Side-chain swaps in a nanobody against an Allomuricauda monooxygenase family protein

The target is an antibiotic biosynthesis monooxygenase family protein from an unclassified Allomuricauda, possibly a single domain of it. Every structure and outcome here comes from a prediction, and none from an experiment.

Target sequence: MYVVIYKFEVTQGQEPQFKKAWAKLTKAFMEHASSLGSRLHTDKNGDFIAYAQWPDEETFVQSKSRLPKYAMELGPQMEALCISISIIHRLNVTMDFLKRG

Starting nanobody (VHH), 124 residues: QVQLQESGGGLVQAGGSLRLSCAASGRTISDYNMGWFRQAPGKEREFVAAIMAEGVLMYDADSVKGRFAISRDNAKNTVYLQMNSLKPEDTAVYYCAAMHPNILSSRPRNFRYWGQGTQVTVSS

Structure prediction before any mutation:
């Protein structure tokens, strides 16, 4: 299981639009690209942090190529609401004690 | 310390196709997110497309969606831009560029290393 951690510095005042854009893109990856889901968080500085889970690195690598045409625009639309977007970590899960329910 | 050299530009008629190549040396492109930009005379440098170190498409510009495709071959240390259905407005110098693999940006200021450029001219 492969995990990518993202940091989003969102343009002041665009946070509601960012959350909507992030949700649309995340749902598209879950529906079309085999994403195992994602969680969006805020940190102490007001930046957004996303935990994105994939079956493996290859699935992550192929993810955008599997999106339908309408969803190809969602990434750029989300970027336009941000001052910056970066990957903080690229991780492999080695032990998993999360409760499922 | 990565050096980038574009090739494959030239003169082509509207509706035609070209494939640009960007050969890297000094360092492997597997450590970089890669992009293509273009600049027409009298205009600002324009983002075309970017691809992550892992081969994931990052972004492409609305003006080229469905016509241009960025790809990379890390074994050959090369990035490509396949350009189809070319229009006169695609006439520009095309630049290959590299940025840190953790930065997801379409903005020129975030790209650290730049090639010399290759001219693409599309005649009507």
């Amino acid at each position: 299981m492969y995990v990518v951690i993202y940091k989003f510095e969102v343009t002041q005042g665009q946070e509601p639009q960012f959350k909507k854009a992030w949700a649309k893109l995340t749902k598209a990856f879950m529906e079309h690209a085999s994403s195992l889901g994602s969680r969006l968080h805020t940190d102490k500085n007001g930046d957004f942090i996303a935990y994105a889970q994939w079956p493996d690195e290859e699935t992550f690598v192929q993810s955008k190529s599997r999106l339908p045409k309408y969803a190809m625009e969602l990434g750029p639309q989300m970027e336009a609401l941000c001052i910056s977007i970066s990957i903080i970590h690229r991780l492999n899960v080695t032990m998993d004690f999360l409760k499922r329910g | 310390q990565v050096q980038l050299q574009e090739s494959g530009g030239g003169l082509v008629q509207a509706g035609g196709s070209l494939r640009l190549s960007c050969a890297a040396s000094g360092r492997t492109i597997s450590d970089y997110n890669m992009g293509w930009f273009r600049q027409a005379p009298g205009k600002e440098r324009e983002f075309v497309a970017a691809i992550m170190a892992e081969g994931v498409l990052m972004y492409d510009a609305d003006s080229v969606k469905g016509r241009f495709a960025i790809s990379r071959d890390n074994a050959k240390n090369t990035v490509y831009l396949q350009m189809n259905s070319l229009k006169p407005e695609d006439t520009a110098v095309y630049y290959c560029a590299a940025m840190h693999p953790n930065i997801l940006s379409s903005r020129p200021r975030n790209f650290r290393y730049w090639g010399q450029g290759t001219q693409v001219t599309v005649s009507s």

Residues are numbered sequentially along each chain, without an antibody numbering scheme. The nanobody meets the target with two loops. In CDR2, M52, E54 and V56 rest against a target helix carrying F60, V61 and K64, and E54 also forms a salt bridge with target R90. The backbones of binder L57 and M58 hydrogen-bond to target K64, while binder Y59 lies against target E79.

CDR3 runs along a target strand, with N102 and L104 pairing backbone to backbone with target I87 and I85. The L104 side chain nestles among target Y6, I85 and I87. Binder P101 and N102 hydrogen-bond to target R90, S106 to target E79, and R107 to the backbone of target C82 and I83. Each mutant is built on the running best, initially this design, and compared with it.

The first mutant is S106N, in CDR3, and our model estimates that it diminishes binding. The serine hydrogen-bonds to target E79 through both backbone and side chain. Asparagine is also a donor but is longer, so it may miss that geometry. The mutant has no reliable pose to check this against.

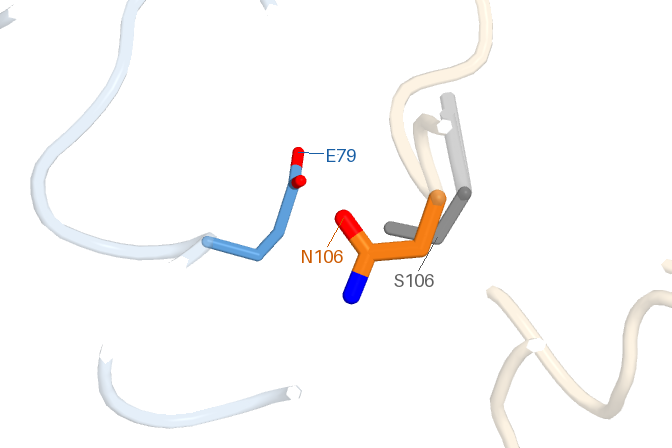
S106N near target E79, with the old side chain in gray, the new one in orange and target residues in blue. In every panel, a dashed line is a polar contact in that particular model; the text counts only contacts that most of the models share.

With R107P in place, the nanobody plausibly binds the target worse. This CDR3 arginine donates hydrogen bonds to the backbone of target C82 and I83. Proline has no donor and restricts the loop, either of which could explain why the mutant finds no dependable placement.

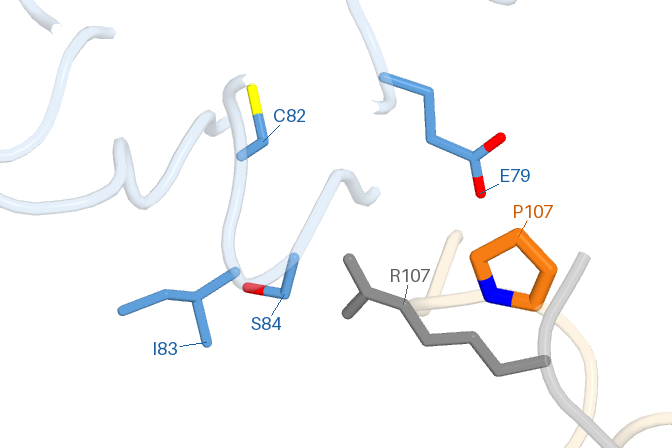
R107P laid onto the earlier design's pose, beside target E79, C82, I83 and S84.

Under V56Q/I103L/S105R/S106T, predicted binding is worse. Glutamine puts a polar group where V56 packs against target F60, V61 and K64, and threonine adds a branch to the serine that holds target E79. Binder I103 and S105 only graze target I85 and E79, respectively. The pose is uncertain, and no single swap can be blamed.

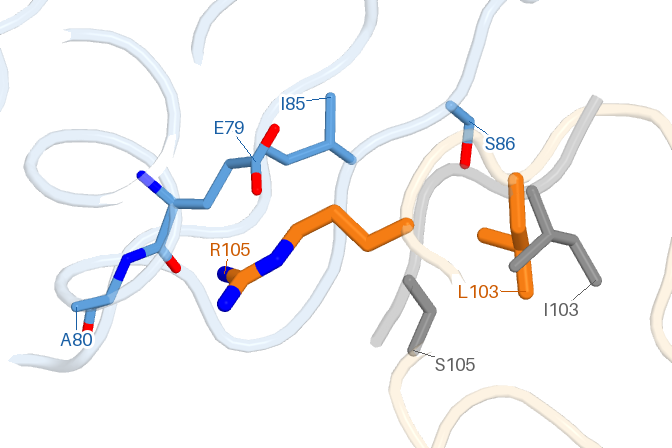
S105R and I103L with target E79, A80, I85 and S86.

Our model estimates that M58L, in CDR2, greatly boosts binding. Both residues make the same backbone hydrogen bond to target K64, so that contact does not explain the gain. Leucine is less flexible and may help settle the loop. In this pose, binder L57 is no longer hydrogen-bonded to target K64, Y59 spreads across target G75, P76 and E79, and R107 also reaches the target E79 backbone. M58L is carried forward as the running best.

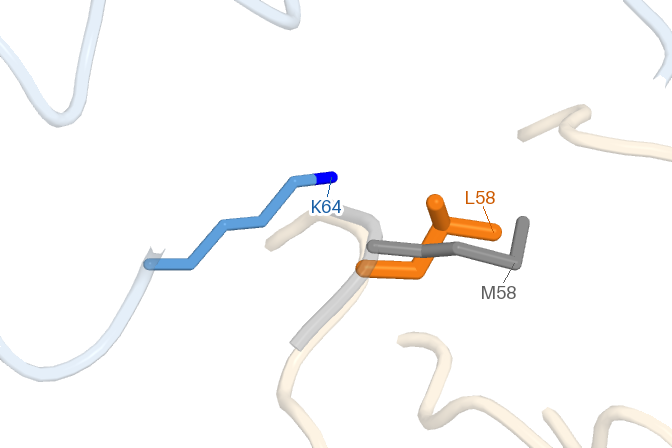
M58L beside target K64.

With L57E, one position earlier, the nanobody is expected to bind far worse. The leucine only brushes target K64 and M72. A glutamate might seem a natural partner for the lysine, but no convincing pose emerges. Perhaps the leucine supports CDR2 itself in a way a charged residue cannot.

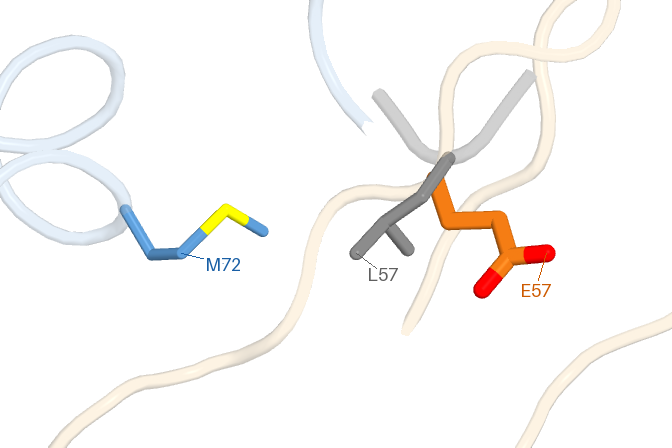
L57E laid onto the earlier design's pose, near target M72.

Under S105Y, modelled binding is far worse. This CDR3 serine has just a glancing contact with target E79, but it sits between L104 and S106, which both hold the target closely. A large ring may crowd that stretch, though the pose is too uncertain to show it.

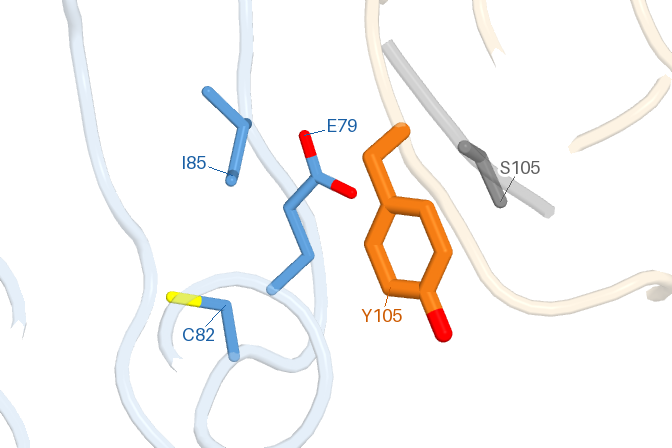
S105Y with target E79, C82 and I85.

Our model estimates that Y59R, in CDR2, sharply diminishes binding. Tyrosine lies across target G75, P76 and E79, whereas arginine keeps P76 and forms a salt bridge with E79. Binder S105 gains a hydrogen bond to the target I85 backbone. However, V56 comes off target V61, P101 loses target R90, and R107 loses the target E79 backbone. The new charge pair seems to come at the price of a shifted fit in both loops.

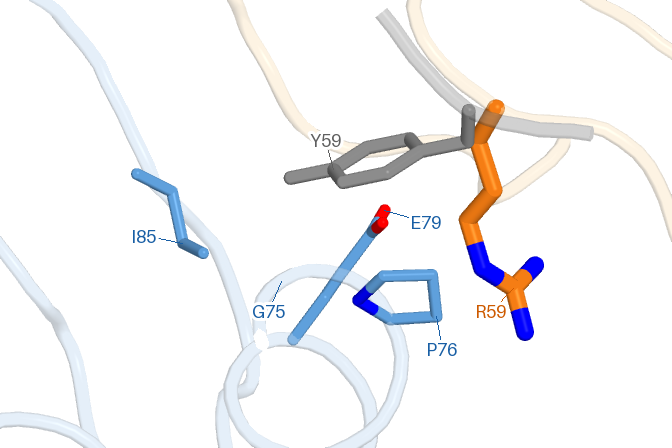
Y59R with target G75, P76, E79 and I85.

With L57T in place, the nanobody plausibly binds far worse. The leucine's light contact with target K64 and M72 gives way to no trustworthy pose. Threonine is neutral, so charge cannot be the common cause at this position. Both it and glutamate remove a sizeable hydrophobic side chain that may help shape the loop.

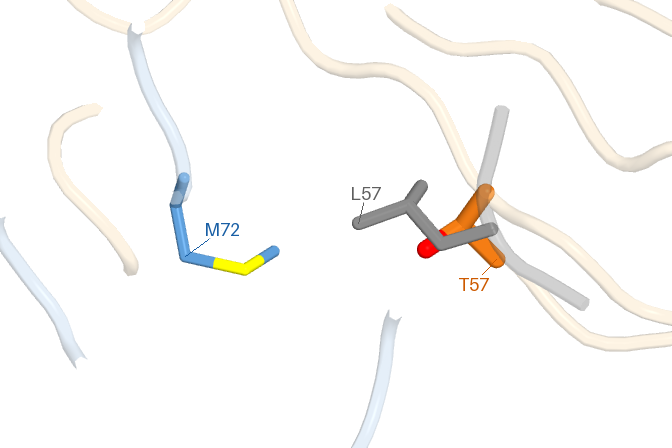
L57T laid onto the earlier design's pose, near target M72.

Under L58Y/Y59H/S106L/R107K, predicted binding is far worse. In CDR2, the swaps enlarge the residue whose backbone holds target K64 and shrink the ring over target G75, P76 and E79. In CDR3, they remove the hydroxyl that bonds to target E79 and the guanidinium that reaches the target backbone at E79, C82 and I83. With no settled pose, their effects cannot be separated.

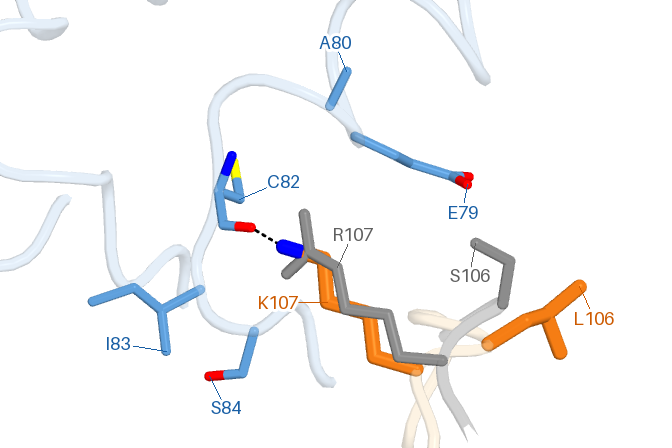
R107K and S106L with target E79, A80, C82, I83 and S84.

Our model estimates that N102L, in CDR3, strongly diminishes binding. The asparagine packs and pairs its backbone with target I87 while hydrogen-bonding to target R90. Leucine is similar in size but offers the arginine no acceptor, which may be why the model cannot place the mutant with confidence.

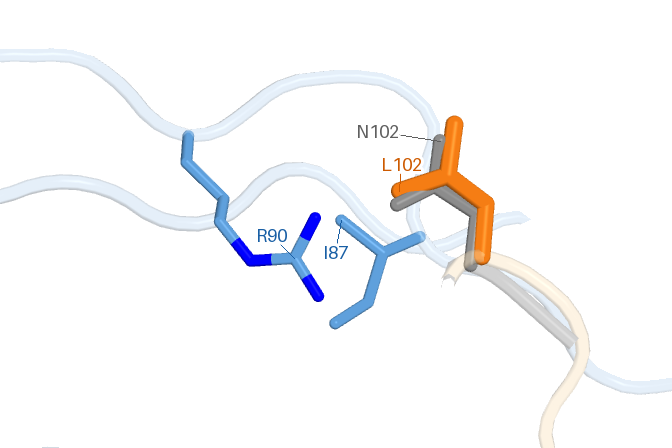
N102L laid onto the earlier design's pose, with target I87 and R90.

With T28S/V56G/P101K/P108E, the nanobody is expected to bind far better. Position 28 in CDR1 and position 108 in CDR3 have no lasting target contact before or after. G56 gives up the valine's packing on target V61 and K64 and only skims V61, while binder M52 now packs against V61. K101 keeps the backbone hydrogen bond to target R90 and also lies along that arginine, despite their like charges. Extra room in CDR2 or extra packing in CDR3 could be responsible, but no swap is isolated. All four join M58L in the running best.

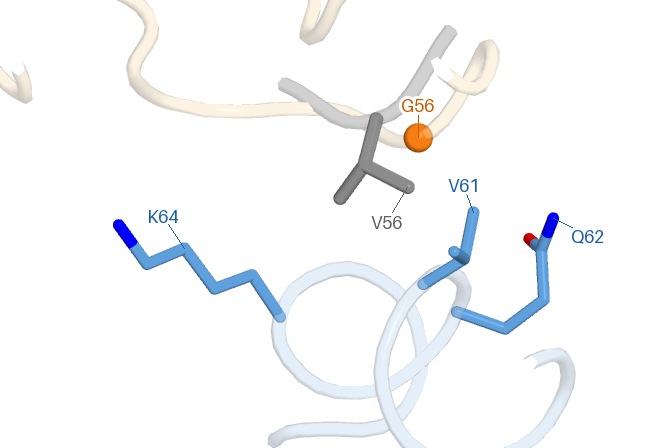
V56G with target V61, Q62 and K64.

Under G56T, modelled binding is far worse. Threonine packs on target V61 and hydrogen-bonds to its backbone, which is more than glycine does, but binder M52 loses its own contact with V61. A branched side chain here may displace the methionine or resist a turn that glycine makes easily. This supports glycine at 56 without proving that V56G drove the earlier gain.

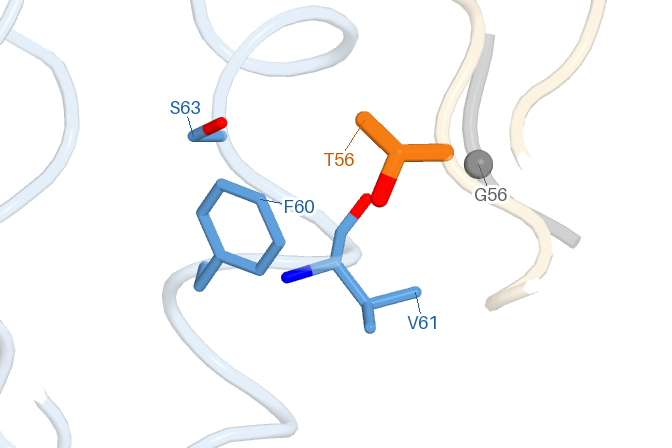
G56T with target F60, V61 and S63.

Our model estimates that Y59Q leaves binding about the same. Glutamine keeps target P76 and trades the ring's packing on target G75 and E79 for hydrogen bonds to target K64 and the M72 backbone. Binder L57 gains contact with target S65, and R107 forms a salt bridge with target E79. The exchange appears roughly even, suggesting that a ring is not essential here. The running best keeps Y59.

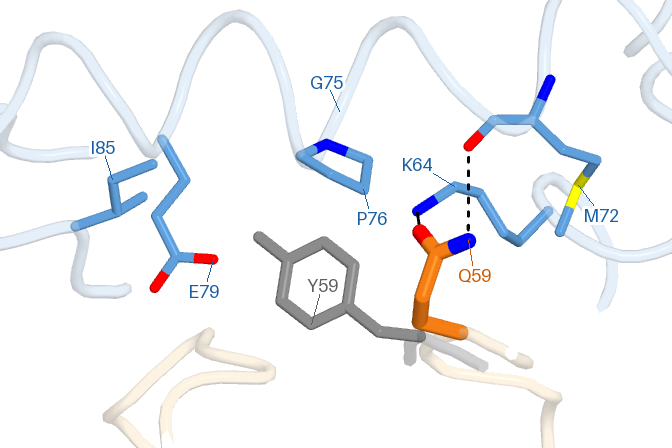
Y59Q with target K64, M72, G75, P76, E79 and I85.

With L57I/L58M/M99K/K101P in place, the nanobody plausibly binds far worse. Two swaps undo earlier ones, at 58 beside target K64 and at 101 beside target R90. Isoleucine reshapes a residue that lightly touches target V61 and K64, and lysine adds charge at a CDR3 position with no steady target contact. The result fits the earlier preference for L58, but the pose is unresolved and any of the four could contribute.

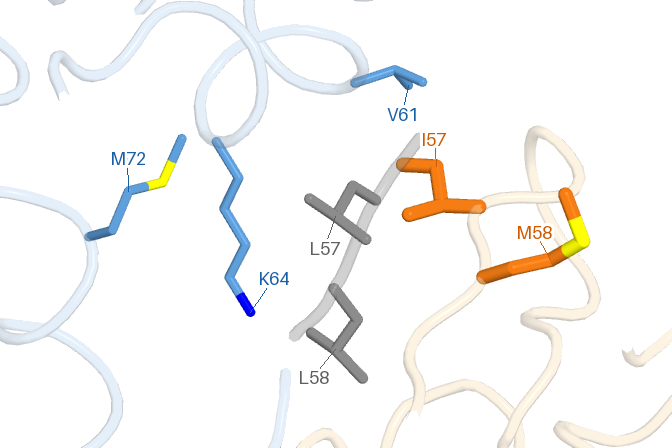
L57I and L58M with target V61, K64 and M72.

Under N102I, predicted binding is far worse. The backbone pairing with target I87 survives, but the hydrogen bond to target R90 disappears, and new packing of binder E54 on R90 does not compensate. Together with N102L, this suggests that the position needs a polar side chain able to accept a bond from the arginine.

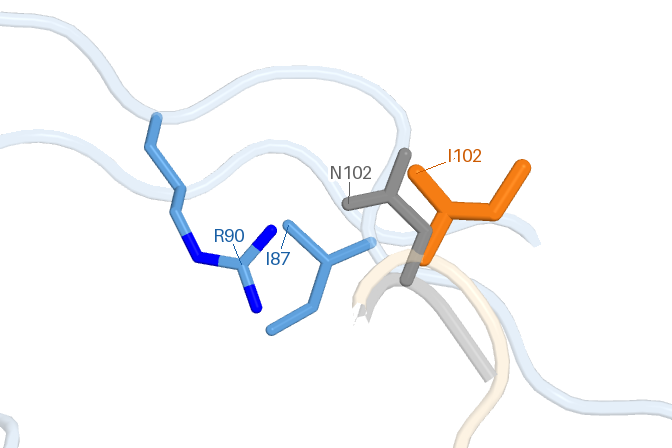
N102I with target I87 and R90.

Our model estimates that N102D/L104Y/S106P/R109P, all in CDR3, greatly diminishes binding. D102 forms a salt bridge with target R90, and Y104 keeps the leucine's contacts while reaching target K64. P106, however, loses the serine's hydrogen bonds to target E79, and P109 loses a faint contact with target I83. Around target E79, binder S105 packs closer and R107 forms a salt bridge, while Y59 lets go. The lost serine bonds are a likely cost, though the swaps cannot be judged individually.

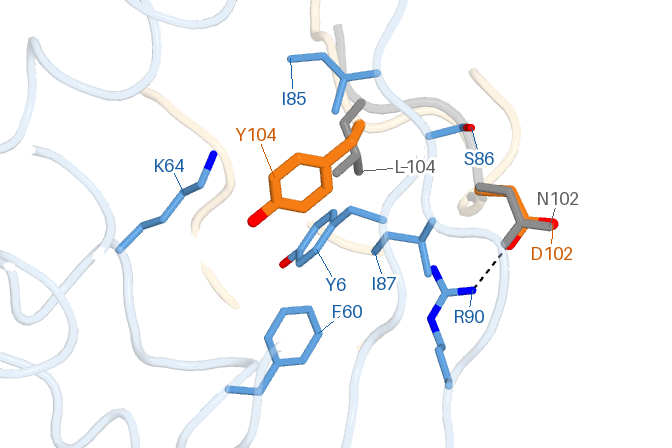
L104Y and N102D with target Y6, F60, K64, I85, S86, I87 and R90.

With S105D, the nanobody is expected to bind far worse. Where serine grazes target E79, aspartate brings a second negative charge close to it. Repulsion probably shifts the whole binder, since M52 leaves target V61, L58 loses target K64 and Y59 leaves target E79. Along with S105Y, this points to a position that prefers a small, neutral residue.

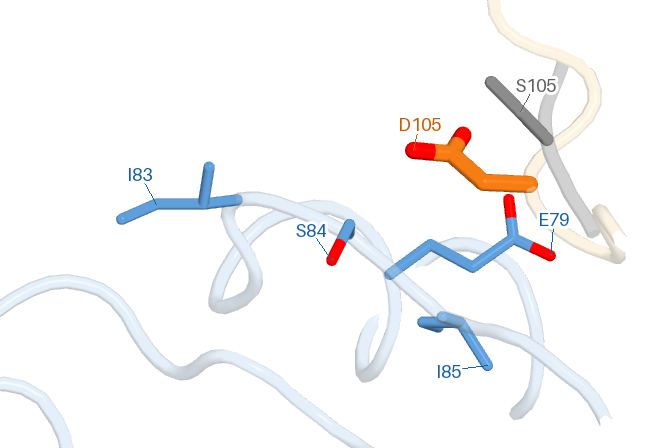
S105D with target E79, I83, S84 and I85.

The best design overall is T28S/V56G/M58L/P101K/P108E, which has a confidently modelled interface and is predicted to bind far better than the start.

Final sequence: QVQLQESGGGLVQAGGSLRLSCAASGRSISDYNMGWFRQAPGKEREFVAAIMAEGGLLYDADSVKGRFAISRDNAKNTVYLQMNSLKPEDTAVYYCAAMHKNILSSRERNFRYWGQGTQVTVSS

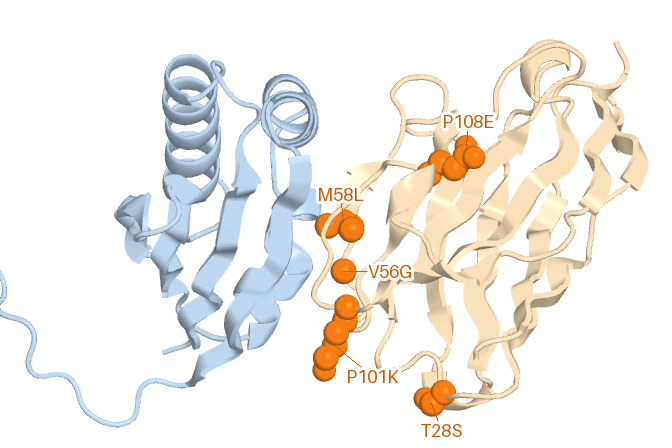
The final complex, with the target in pale blue, the binder in pale orange and side chains that differ from the start as orange spheres.

Against this target, the predictions favor a CDR3 that pairs its backbone with target I85 and I87 and sets a hydrophobic side chain, here L104, among target Y6, I85 and I87. Target R90 is held by the N102 amide, the E54 carboxylate and the backbone of K101. Around target E79, they favor small, neutral S105, the hydroxyl of S106, and R107 donating to the target backbone at E79, C82 and I83.

In CDR2, they favor glycine at 56 with M52 against target V61, leucine at 57, and leucine at 58 with its backbone bonded to target K64. Position 59 accepts tyrosine or glutamine over target P76. The interface accommodates some like charges, with binder K101, E54 and framework D62 near target R90, E57 and E73, respectively.

The predictions argue against hydrophobic residues at 102, bulk or negative charge at 105, asparagine at 106, proline at 107, threonine at 56, polar residues at 57 and arginine at 59. A new hydrogen bond or salt bridge is a poor guide by itself when it costs contacts elsewhere in the two loops.